One arginine stands out at this site: a long, positively charged side chain on a loop, with a phenylalanine beside it in the sequence. The target is the putative protein-lysine deacylase ABHD14B, and the binder is an antibody Fv. Every structure and binding effect described here was computed, not measured, so whether any of these designs really binds is unknown.

Target: MSVLLLHGIRFSSENWLHIGTLETLARAGCRAVAIDLPGLGQSKSAEAPAPVGELAPASFLKGVCEQLGLGPVVVISPSLSGMYSLPFLLQHQALVRAYVPVAPICTDRFTAEQYQSVTVPSLIVYGDQDAQLGEASLRNLSNLSNHSVVVMKGAGHPCYLDDPDTWHKALTGFLNTL

Starting Fv, heavy and light chains: VH: QVQLVQSGAEVKKPGASVKVSCKASGYTGDQLTVSWVRQAPGQGLEWMGVIFRSGIQYYAQKLQGRVTMTTDTSTSTAYMELRSLRSDDTAVYYCARDISFYLDVWGQGTTVTVSS VL: DIQMTQSPSSLSASVGDRVTITCRASEDLFGGISWYQQKPGKAPKLLIYAIDKLETGVPSRFSGSGSGTDFTLTISSLQPEDFATYYCQQALYGDTFGQGTKLEIK

Modelled complex:
Amino acid sequence: MSVLLLHGIRFSSENWLHIGTLETLARAGCRAVAIDLPGLGQSKSAEAPAPVGELAPASFLKGVCEQLGLGPVVVISPSLSGMYSLPFLLQHQALVRAYVPVAPICTDRFTAEQYQSVTVPSLIVYGDQDAQLGEASLRNLSNLSNHSVVVMKGAGHPCYLDDPDTWHKALTGFLNTL
Amino acid sequence: QVQLVQSGAEVKKPGASVKVSCKASGYTGDQLTVSWVRQAPGQGLEWMGVIFRSGIQYYAQKLQGRVTMTTDTSTSTAYMELRSLRSDDTAVYYCARDISFYLDVWGQGTTVTVSS
Amino acid sequence: DIQMTQSPSSLSASVGDRVTITCRASEDLFGGISWYQQKPGKAPKLLIYAIDKLETGVPSRFSGSGSGTDFTLTISSLQPEDFATYYCQQALYGDTFGQGTKLEIK
């Protein structure tokens, strides 16, 4: 099972290594790839395909998966990376094995009917202290026809950085259902 | 009733280091996520960085390479160390409980004076 | 980098006045803002988080509003204890405060 890990605006792919998510996925038998998004992390000089907060072309993550030789992938998508993962999910769901949104942006850019057309199994994750994006993203993403929800108690917006153990338990539990 | 109590005032020479402590009390949960904010005399607030409950640190780019934030869970204490001090590091240094980037509980502040 | 610009830099008002302080971001703040009050010689105090949510223990005369790049703190009926400097902060990214607005009460 292949897993593509994205990140939020102030963070990078290195956070997944630091908190042990990459090791956790490897022990579960997954091929995990964490990338730095254009203009961020180690990709600071790369030209972004869209301004921050605007939807990226759905072809961007499709191209990343093709370049890396990834088949259908589990997409882990926190915060900023919603601008990349949501168009990819909606236009190329055959390339998405499962979707793990973590309080992503841009969830209000699609209709309830568009979300309902997605059959990809999804785990919606957010921290209960995330007053800005937590419940707002849940409200929109709850239209996904095949989803479950984990609310991480006491965690803020980068909830996986606040409580990695709960995050890993939720993630591995979800992956085991696939 | 979370309270944050900081260490006392410090006077330092340029080139030295300072380590400010921030002890948390009155909470029943896990380790806190702590942000550090400083305020130079007569100036506004400047965010310095955050240490998450996971131990991951994220620093303001201006301070990258000079600052280290740590925690000691056994004493419920967060630390901020600023190295290679300059006169423009003279400020009051605050720690604050960070809830999804909202700073809802603040320490009393620690004055650090850097003078030759 | 997100720049937060407050207006006005200072103002004087009388007890009972309605006061409005604005904060403009250089980019869309999809994560919203928070507002802080700081009295001389004291630590800042959180007033409002998530644009318009009142922190516990903050008087109801304080309110927040705004969207996109423009945000407002309002004090509906100014009290003597509201003399302070007010700061906005970009909440999602955590690294940018406005320059402050000093409120003087006549």
């Amino acid at each position: 099972m292949s897993v593509l890990l994205l990140h939020g605006i102030r963070f990078s792919s290195e956070n997944w290594l630091h908190i042990g998510t990459l090791e956790t996925l490897a022990r579960a038998g997954c091929r995990a790839v964490a990338i730095d998004l254009p203009g961020l992390g180690q990709s600071k000089s790369a030209e972004a395909p869209a301004p921050v907060g605007e939807l990226a072309p759905a072809s961007f993550l499709k191209g990343v998966c093709e370049q890396l030789g990834l088949g259908p992938v589990v997409v882990i998508s926190p915060s900023l990376s919603g601008m990349y993962s949501l168009p990819f999910l909606l236009q190329h769901q055959a390339l998405v094995r499962a979707y793990v949104p973590v309080a992503p942006i841009c969830t209000d850019r699609f209709t309830a009917e568009q979300y309902q057309s997605v059959t990809v199994p999804s785990l919606i994750v957010y921290g209960d202290q995330d007053a800005q994006l937590g419940e707002a993203s849940l409200r929109n993403l709850s239209n996904l026809s095949n989803h479950s929800v984990v609310v991480m108690k006491g965690a803020g917006h980068p909830c996986y950085l606040d409580d990695p153990d709960t995050w890993h338990k939720a993630l591995t539990g979800f992956l085991n259902t696939l | 009733q979370v309270q944050l109590v900081q260490s006392g005032a410090e006077v330092k020479k340029p080139g030295a280091s300072v380590k400010v402590s921030c002890k948390a009390s009155g909470y029943t949960g896990d380790q806190l996520t702590v942000s550090w904010v400083r305020q130079a005399p007569g100036q506004g607030l400047e965010w310095m960085g955050v240490i998450f409950r996971s131990g991951i640190q994220y620093y303001a780019q201006k301070l990258q390479g000079r600052v280290t934030m740590t925690t000691d869970t056994s004493t419920s204490t967060a630390y901020m160390e600023l190295r290679s001090l300059r006169s423009d590091d003279t400020a009051v240094y605050y720690c604050a409980r960070d809830i999804s980037f909202y700073l809802d509980v603040w320490g009393q502040g620690t004055t650090v004076t850097v003078s030759s | 980098d997100i720049q937060m610009t407050q207006s006005p830099s200072s103002l004087s008002a009388s007890v009972g006045d309605r006061v409005t302080i604005t904060c403009r971001a250089s980019e869309d703040l999809f994560g919203g803002i928070s507002w802080y009050q700081q009295k001389p010689g004291k630590a800042p105090k959180l007033l409002i988080y998530a644009i318009d949510k009142l922190e516990t223990g903050v008087p109801s005369r304080f309110s927040g509003s705004g969207s996109g790049t423009d945000f407002t703190l309002t004090i509906s009926s100014l009290q003597p204890e509201d003399f302070a400097t007010y700061y906005c902060q970009q909440a999602l990214y955590g690294d940018t405060f406005g320059q402050g607005t000093k409120l003087e009460i006549k």

Numbering is sequential along each chain as shown. The arginine is target Arg10, flanked by Ile9 and Phe11. Around it the site offered greasy side chains (Leu133, Leu161), a helix carrying Asn15 and His18, and an acidic pair, Asp162 and Asp163. In the starting model, light-chain Asp95 already formed a salt bridge with Arg10. Each candidate below carried one change and was compared with the working design of that moment.

## Heavy-chain isoleucine 56 to phenylalanine

Ile56 sits in CDR-H2, where it packed against target Asn15 and His18. Replacing it with phenylalanine kept the position greasy but made it larger and aromatic. The change was predicted to improve binding, and this candidate became the working design. Phe56 still covered Asn15 and His18, and also reached Phe11 and Leu161, while its backbone hydrogen-bonded to His18. The likely reason is the extra nonpolar surface buried by the bigger ring.

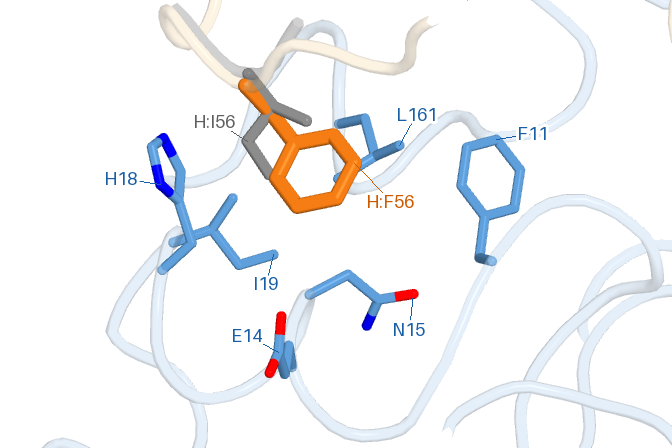
Heavy-chain isoleucine 56 to phenylalanine, with the old side chain in gray, the new one in orange and target residues including Phe11, Asn15, His18 and Leu161 in blue. Dashes in these pictures mark polar contacts in a single prediction; the discussion ignores those that don't recur across predictions.

## Heavy-chain tyrosine 102 to glutamine

Tyr102, in CDR-H3, made only slight contact with target Gln129 and Ala131 in the working design. Glutamine is smaller, polar and not aromatic. The change was predicted to be tolerated, with no real difference in rank, so the working design stayed as it was. Gln102 had no steady contact with the target. Nearby, light-chain Tyr93 picked up Arg10 while heavy-chain Phe101 let go of it. Probably little was lost because the tyrosine had contributed little.

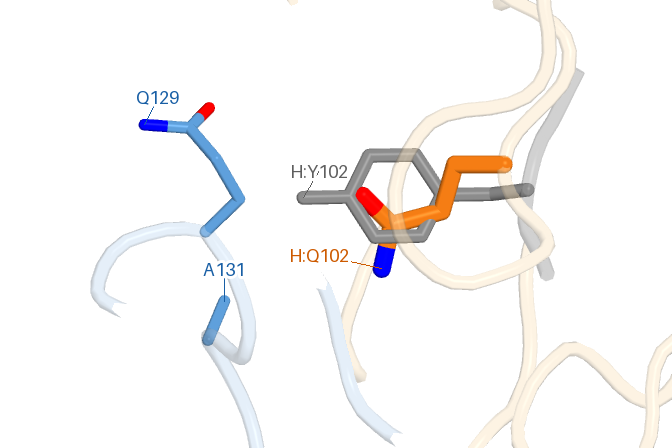
Heavy-chain tyrosine 102 to glutamine, near target Gln129 and Ala131.

## Light-chain glycine 32 to phenylalanine

Gly32, in CDR-L1, has no side chain and only grazed target Gln132. Phenylalanine put a large aromatic group there. By the score this candidate was superior, and it was carried forward. Phe32 packed against Gln132, Leu133 and His157, and light-chain Leu92 gained contact with Ile9. The likely reason is that a nonpolar ring now covered a surface that glycine had left largely bare.

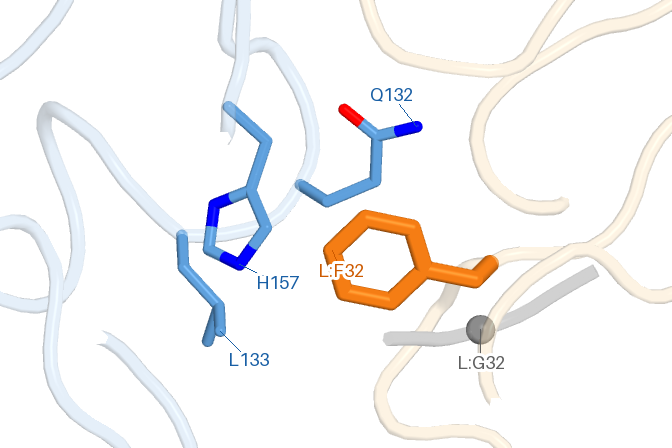
Light-chain glycine 32 to phenylalanine, beside target Gln132, Leu133 and His157.

## Light-chain phenylalanine 32 to tryptophan

The same position was then tried with a still larger aromatic side chain. Phe32 was packing against target Gln132, Leu133 and His157. Tryptophan was expected to reduce affinity by a wide margin, and the working design kept its phenylalanine. Oddly, Trp32 touched the same target residues, so the contacts do not explain the drop. Its greater bulk may have been hard to accommodate, but that is a guess.

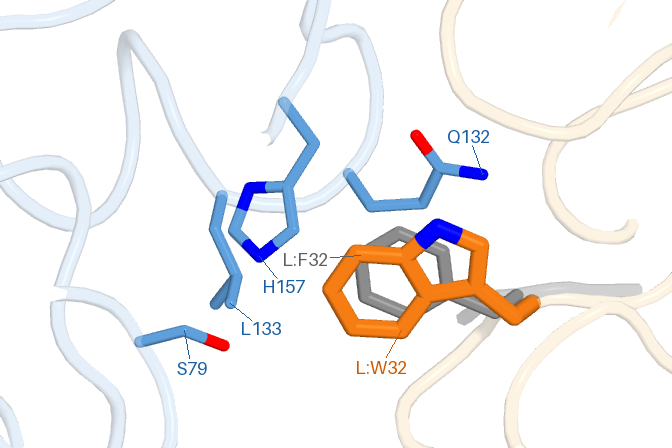
Light-chain phenylalanine 32 to tryptophan, with target Ser79, Gln132, Leu133 and His157.

## Heavy-chain arginine 53 to tyrosine

Arg53, in CDR-H2, faced the acidic part of the site. Its side chain hydrogen-bonded to the backbone of target Gly154 and Asp162, packed against Asp162 and formed a salt bridge with Asp163. Tyrosine was predicted to impair binding, and the change was not kept. Tyr53 still packed against Asp162, but the hydrogen bonds and the salt bridge were gone. New backbone hydrogen bonds from heavy-chain Gly55 and Phe56 to His18 did not make up the difference. A neutral side chain cannot replace a positive charge beside aspartates, which is the likely cause.

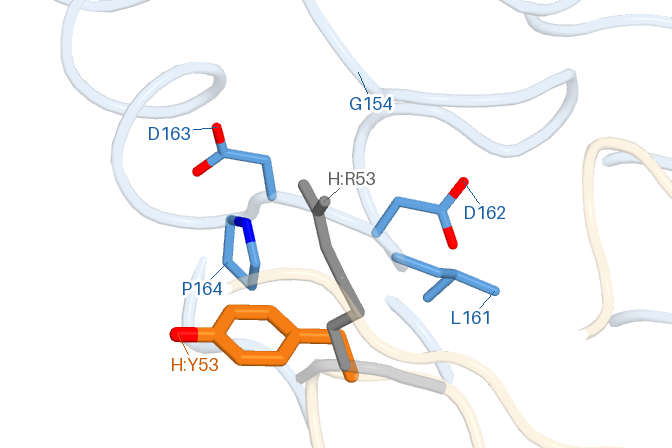
Heavy-chain arginine 53 to tyrosine, near target Gly154, Asp162 and Asp163.

## Light-chain phenylalanine 32 to methionine

Here the ring at position 32, which packed against target Gln132, Leu133 and His157, gave way to a flexible, nonpolar chain. The candidate was inferior by the score, so phenylalanine stayed. Met32 kept Leu133 and His157 but lost Gln132. Light-chain Phe30 gained Leu133, while light-chain Leu92 lost Ile9. Methionine is greasy too, so the aromatic ring itself may have mattered here.

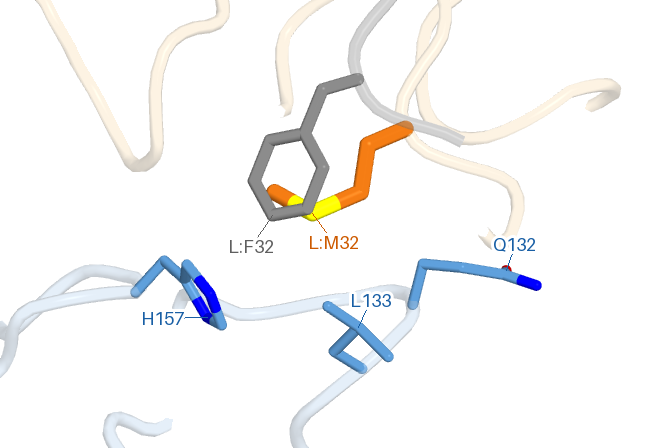
Light-chain phenylalanine 32 to methionine, beside target Gln132, Leu133 and His157.

## Light-chain glycine 94 to leucine

Gly94, in CDR-L3, came just close enough to touch target Arg10. Leucine added a branched, nonpolar side chain next door to Asp95. This was predicted to be damaging, though not drastically, and the working design was unchanged. Leu94 found no steady partner on the target, and the one gain was a backbone hydrogen bond from heavy-chain Phe56 to His18. The contacts do not account for the loss. Glycine allows backbone shapes that leucine does not, which may be part of it.

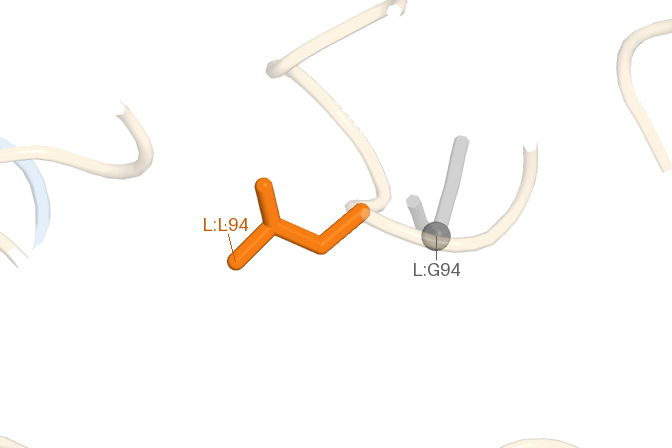
Light-chain glycine 94 to leucine, the old binder laid onto the new pose, with no target residue close enough to be drawn.

## Light-chain aspartate 95 to tyrosine

Asp95, also in CDR-L3, held the salt bridge with target Arg10. Tyrosine offered a large aromatic surface in place of the negative charge. The change was expected to reduce affinity severely, and aspartate was retained. Tyr95 did pack against Arg10, and heavy-chain Phe56 gained a backbone hydrogen bond to His18, but the salt bridge was lost. Losing the charge opposite an arginine is the likely reason.

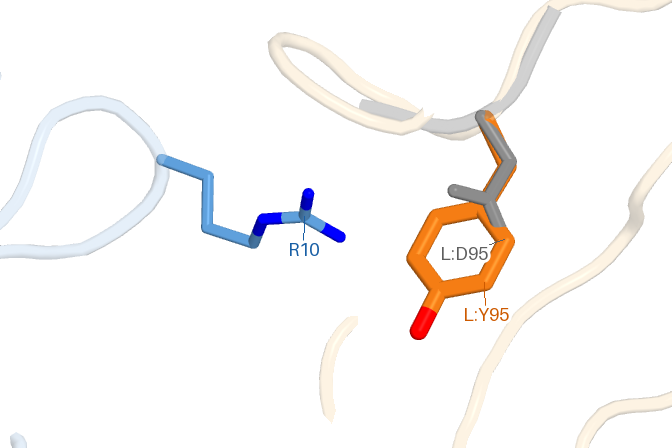
Light-chain aspartate 95 to tyrosine, beside target Arg10.

## Heavy-chain threonine 33 to serine

Thr33, in CDR-H1, hydrogen-bonded to target Asp162. Serine keeps the hydroxyl and drops a methyl group. The change was predicted to be tolerated, leaving the rank about level, and the working design kept threonine. Ser33 made the same hydrogen bond to Asp162. It seems the hydroxyl was the useful part and the methyl mattered little.

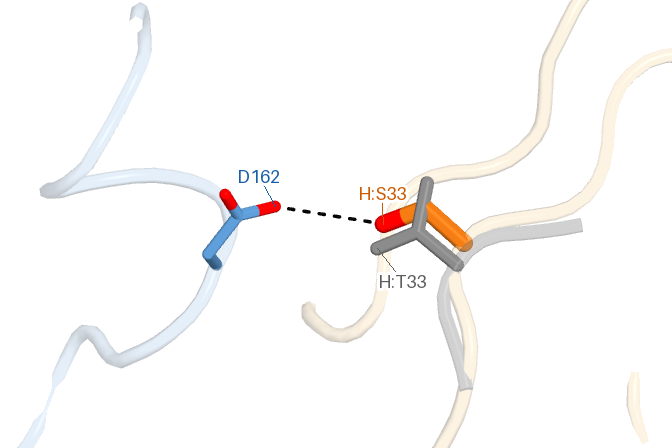
Heavy-chain threonine 33 to serine, near target Asp162.

## Heavy-chain tyrosine 58 to glutamate

Tyr58, in CDR-H2, packed against target Arg10, the same residue that light-chain Asp95 engaged. Glutamate swapped the ring for a negative charge. It was predicted to be advantageous, and this candidate became the working design. Glu58 still packed against Arg10 and added a salt bridge to it. The likely reason is the attraction between opposite charges, with room at this arginine for a second acidic partner.

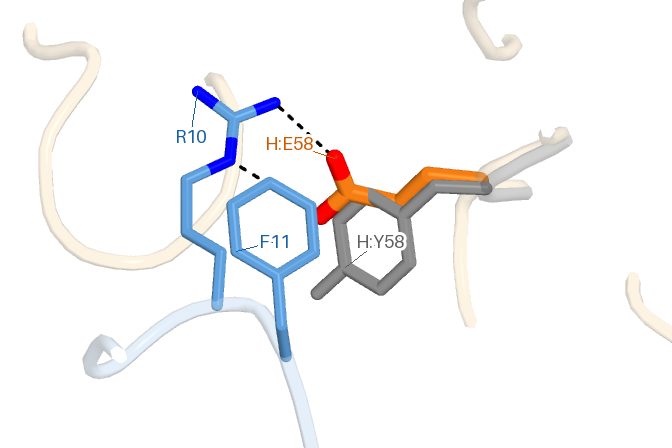
Heavy-chain tyrosine 58 to glutamate, beside target Arg10 and Phe11.

## Light-chain lysine 53 to isoleucine

Lys53, in CDR-L2, packed against target Ala131. Isoleucine is shorter, uncharged and greasy. Predicted binding was essentially unchanged, and lysine stayed in the working design. Ile53 made only a glancing contact with Ala131. Alanine is small and uncharged, so it probably gave either side chain little to hold.

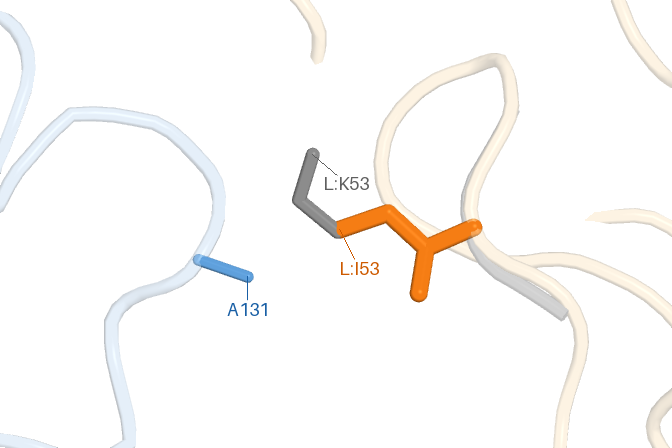
Light-chain lysine 53 to isoleucine, near target Ala131.

## Light-chain leucine 92 to glutamine

Leu92, in CDR-L3, packed against target Ile9. Glutamine is similar in length but polar. By the score the candidate was level with the working design, so it was not adopted. Gln92 still packed against Ile9. Elsewhere, heavy-chain Ser100 lost its hydrogen bonds to Gln132 and light-chain Phe30 lost Gly53, while light-chain Phe32 gained a backbone hydrogen bond to Gln132 and light-chain Ala50 packed against that residue. These shifts may have roughly cancelled out.

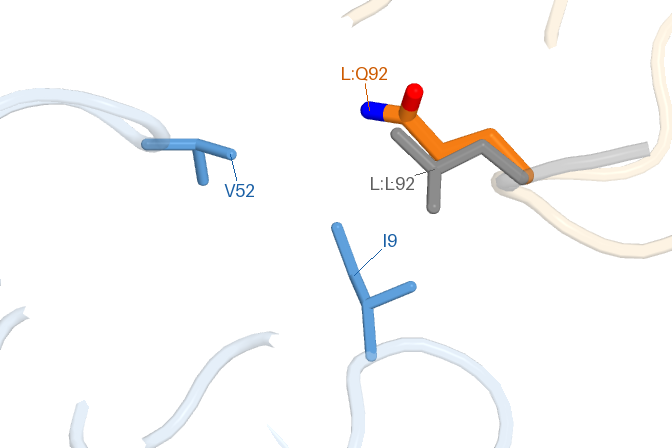
Light-chain leucine 92 to glutamine, near target Ile9 and Val52.

## Light-chain leucine 92 to phenylalanine

The same leucine, still packed against target Ile9, was next exchanged for a larger aromatic side chain. This was predicted to improve binding, and the candidate became the working design. Phe92 kept Ile9 and extended to Ile105. The likely reason is greater nonpolar contact, since both target residues are greasy.

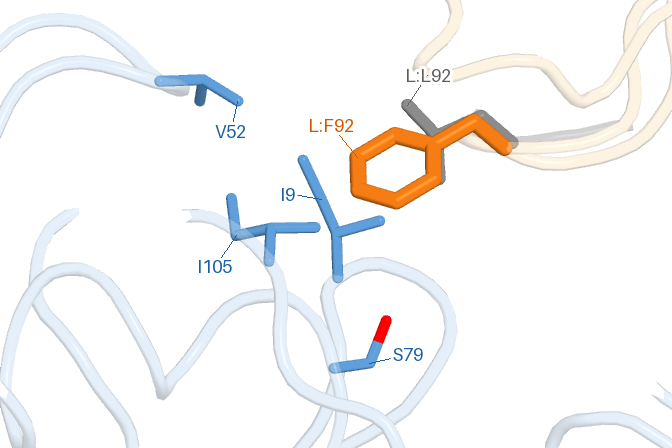
Light-chain leucine 92 to phenylalanine, with target Ile9, Val52, Ser79 and Ile105.

## Light-chain lysine 53 to asparagine

Lys53 was again packing against target Ala131. Asparagine is shorter, polar and uncharged. The change was predicted to be tolerated, with no clear gain or loss, and lysine remained. Asn53 had no steady contact with the target, and light-chain Tyr93 lost Val52. As with isoleucine, the likeliest reading is that this position carried little of the predicted binding.

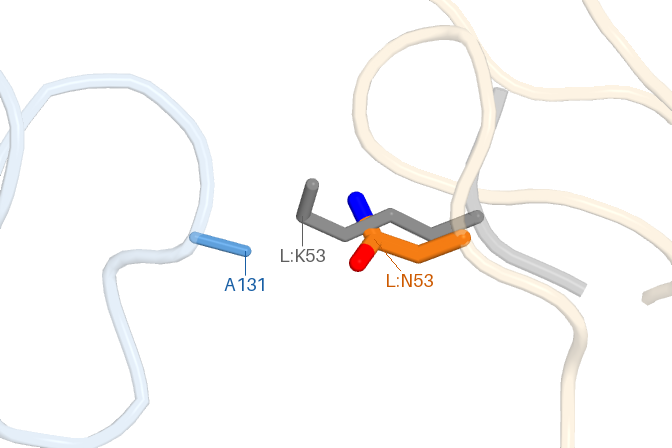
Light-chain lysine 53 to asparagine, near target Ala131.

## The overall best and what this target wants

The best design overall was the candidate with light-chain Phe92, which also carried heavy-chain Phe56 and Glu58 and light-chain Phe32. It was predicted to bind far better than the starting Fv, and its modelled interface was a confident one.

Final Fv, heavy and light chains: VH: QVQLVQSGAEVKKPGASVKVSCKASGYTGDQLTVSWVRQAPGQGLEWMGVIFRSGFQEYAQKLQGRVTMTTDTSTSTAYMELRSLRSDDTAVYYCARDISFYLDVWGQGTTVTVSS VL: DIQMTQSPSSLSASVGDRVTITCRASEDLFGFISWYQQKPGKAPKLLIYAIDKLETGVPSRFSGSGSGTDFTLTISSLQPEDFATYYCQQAFYGDTFGQGTKLEIK

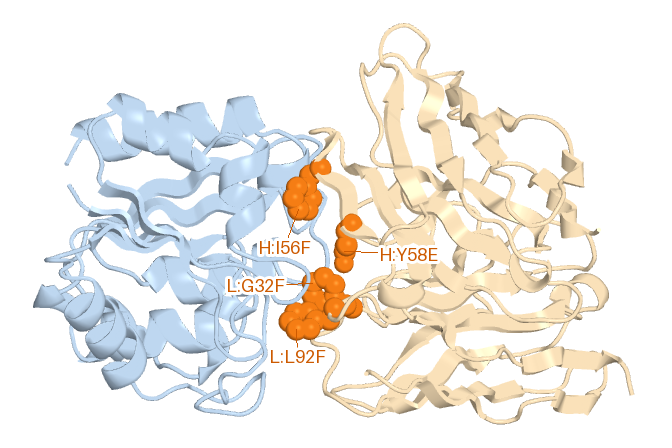
The whole final complex, target in pale blue and binder in pale orange, with the side chains that differ from the start as orange spheres.

The predictions favored acidic side chains around target Arg10: aspartate at light-chain 95, where tyrosine was strongly disfavored, and glutamate at heavy-chain 58. They favored the reverse charge near Asp162 and Asp163, with arginine at heavy-chain 53 preferred to tyrosine. At heavy-chain 33, a small hydroxyl side chain was enough, whether threonine or serine.

Phenylalanine suited the greasy patches. At heavy-chain 56 it outranked isoleucine, and at light-chain 92 it outranked leucine, while glutamine merely matched leucine. Light-chain 32 was the most selective: phenylalanine ranked above glycine, methionine and, by a wide margin, tryptophan. Bigger was therefore not always better.

The predictions advised against giving up a charge that had an opposite partner, and against leucine at light-chain 94, for reasons the contacts leave open. Light-chain 53 and heavy-chain 102 accepted the changes tried without much effect, so they look like places to adjust other properties, not sources of affinity.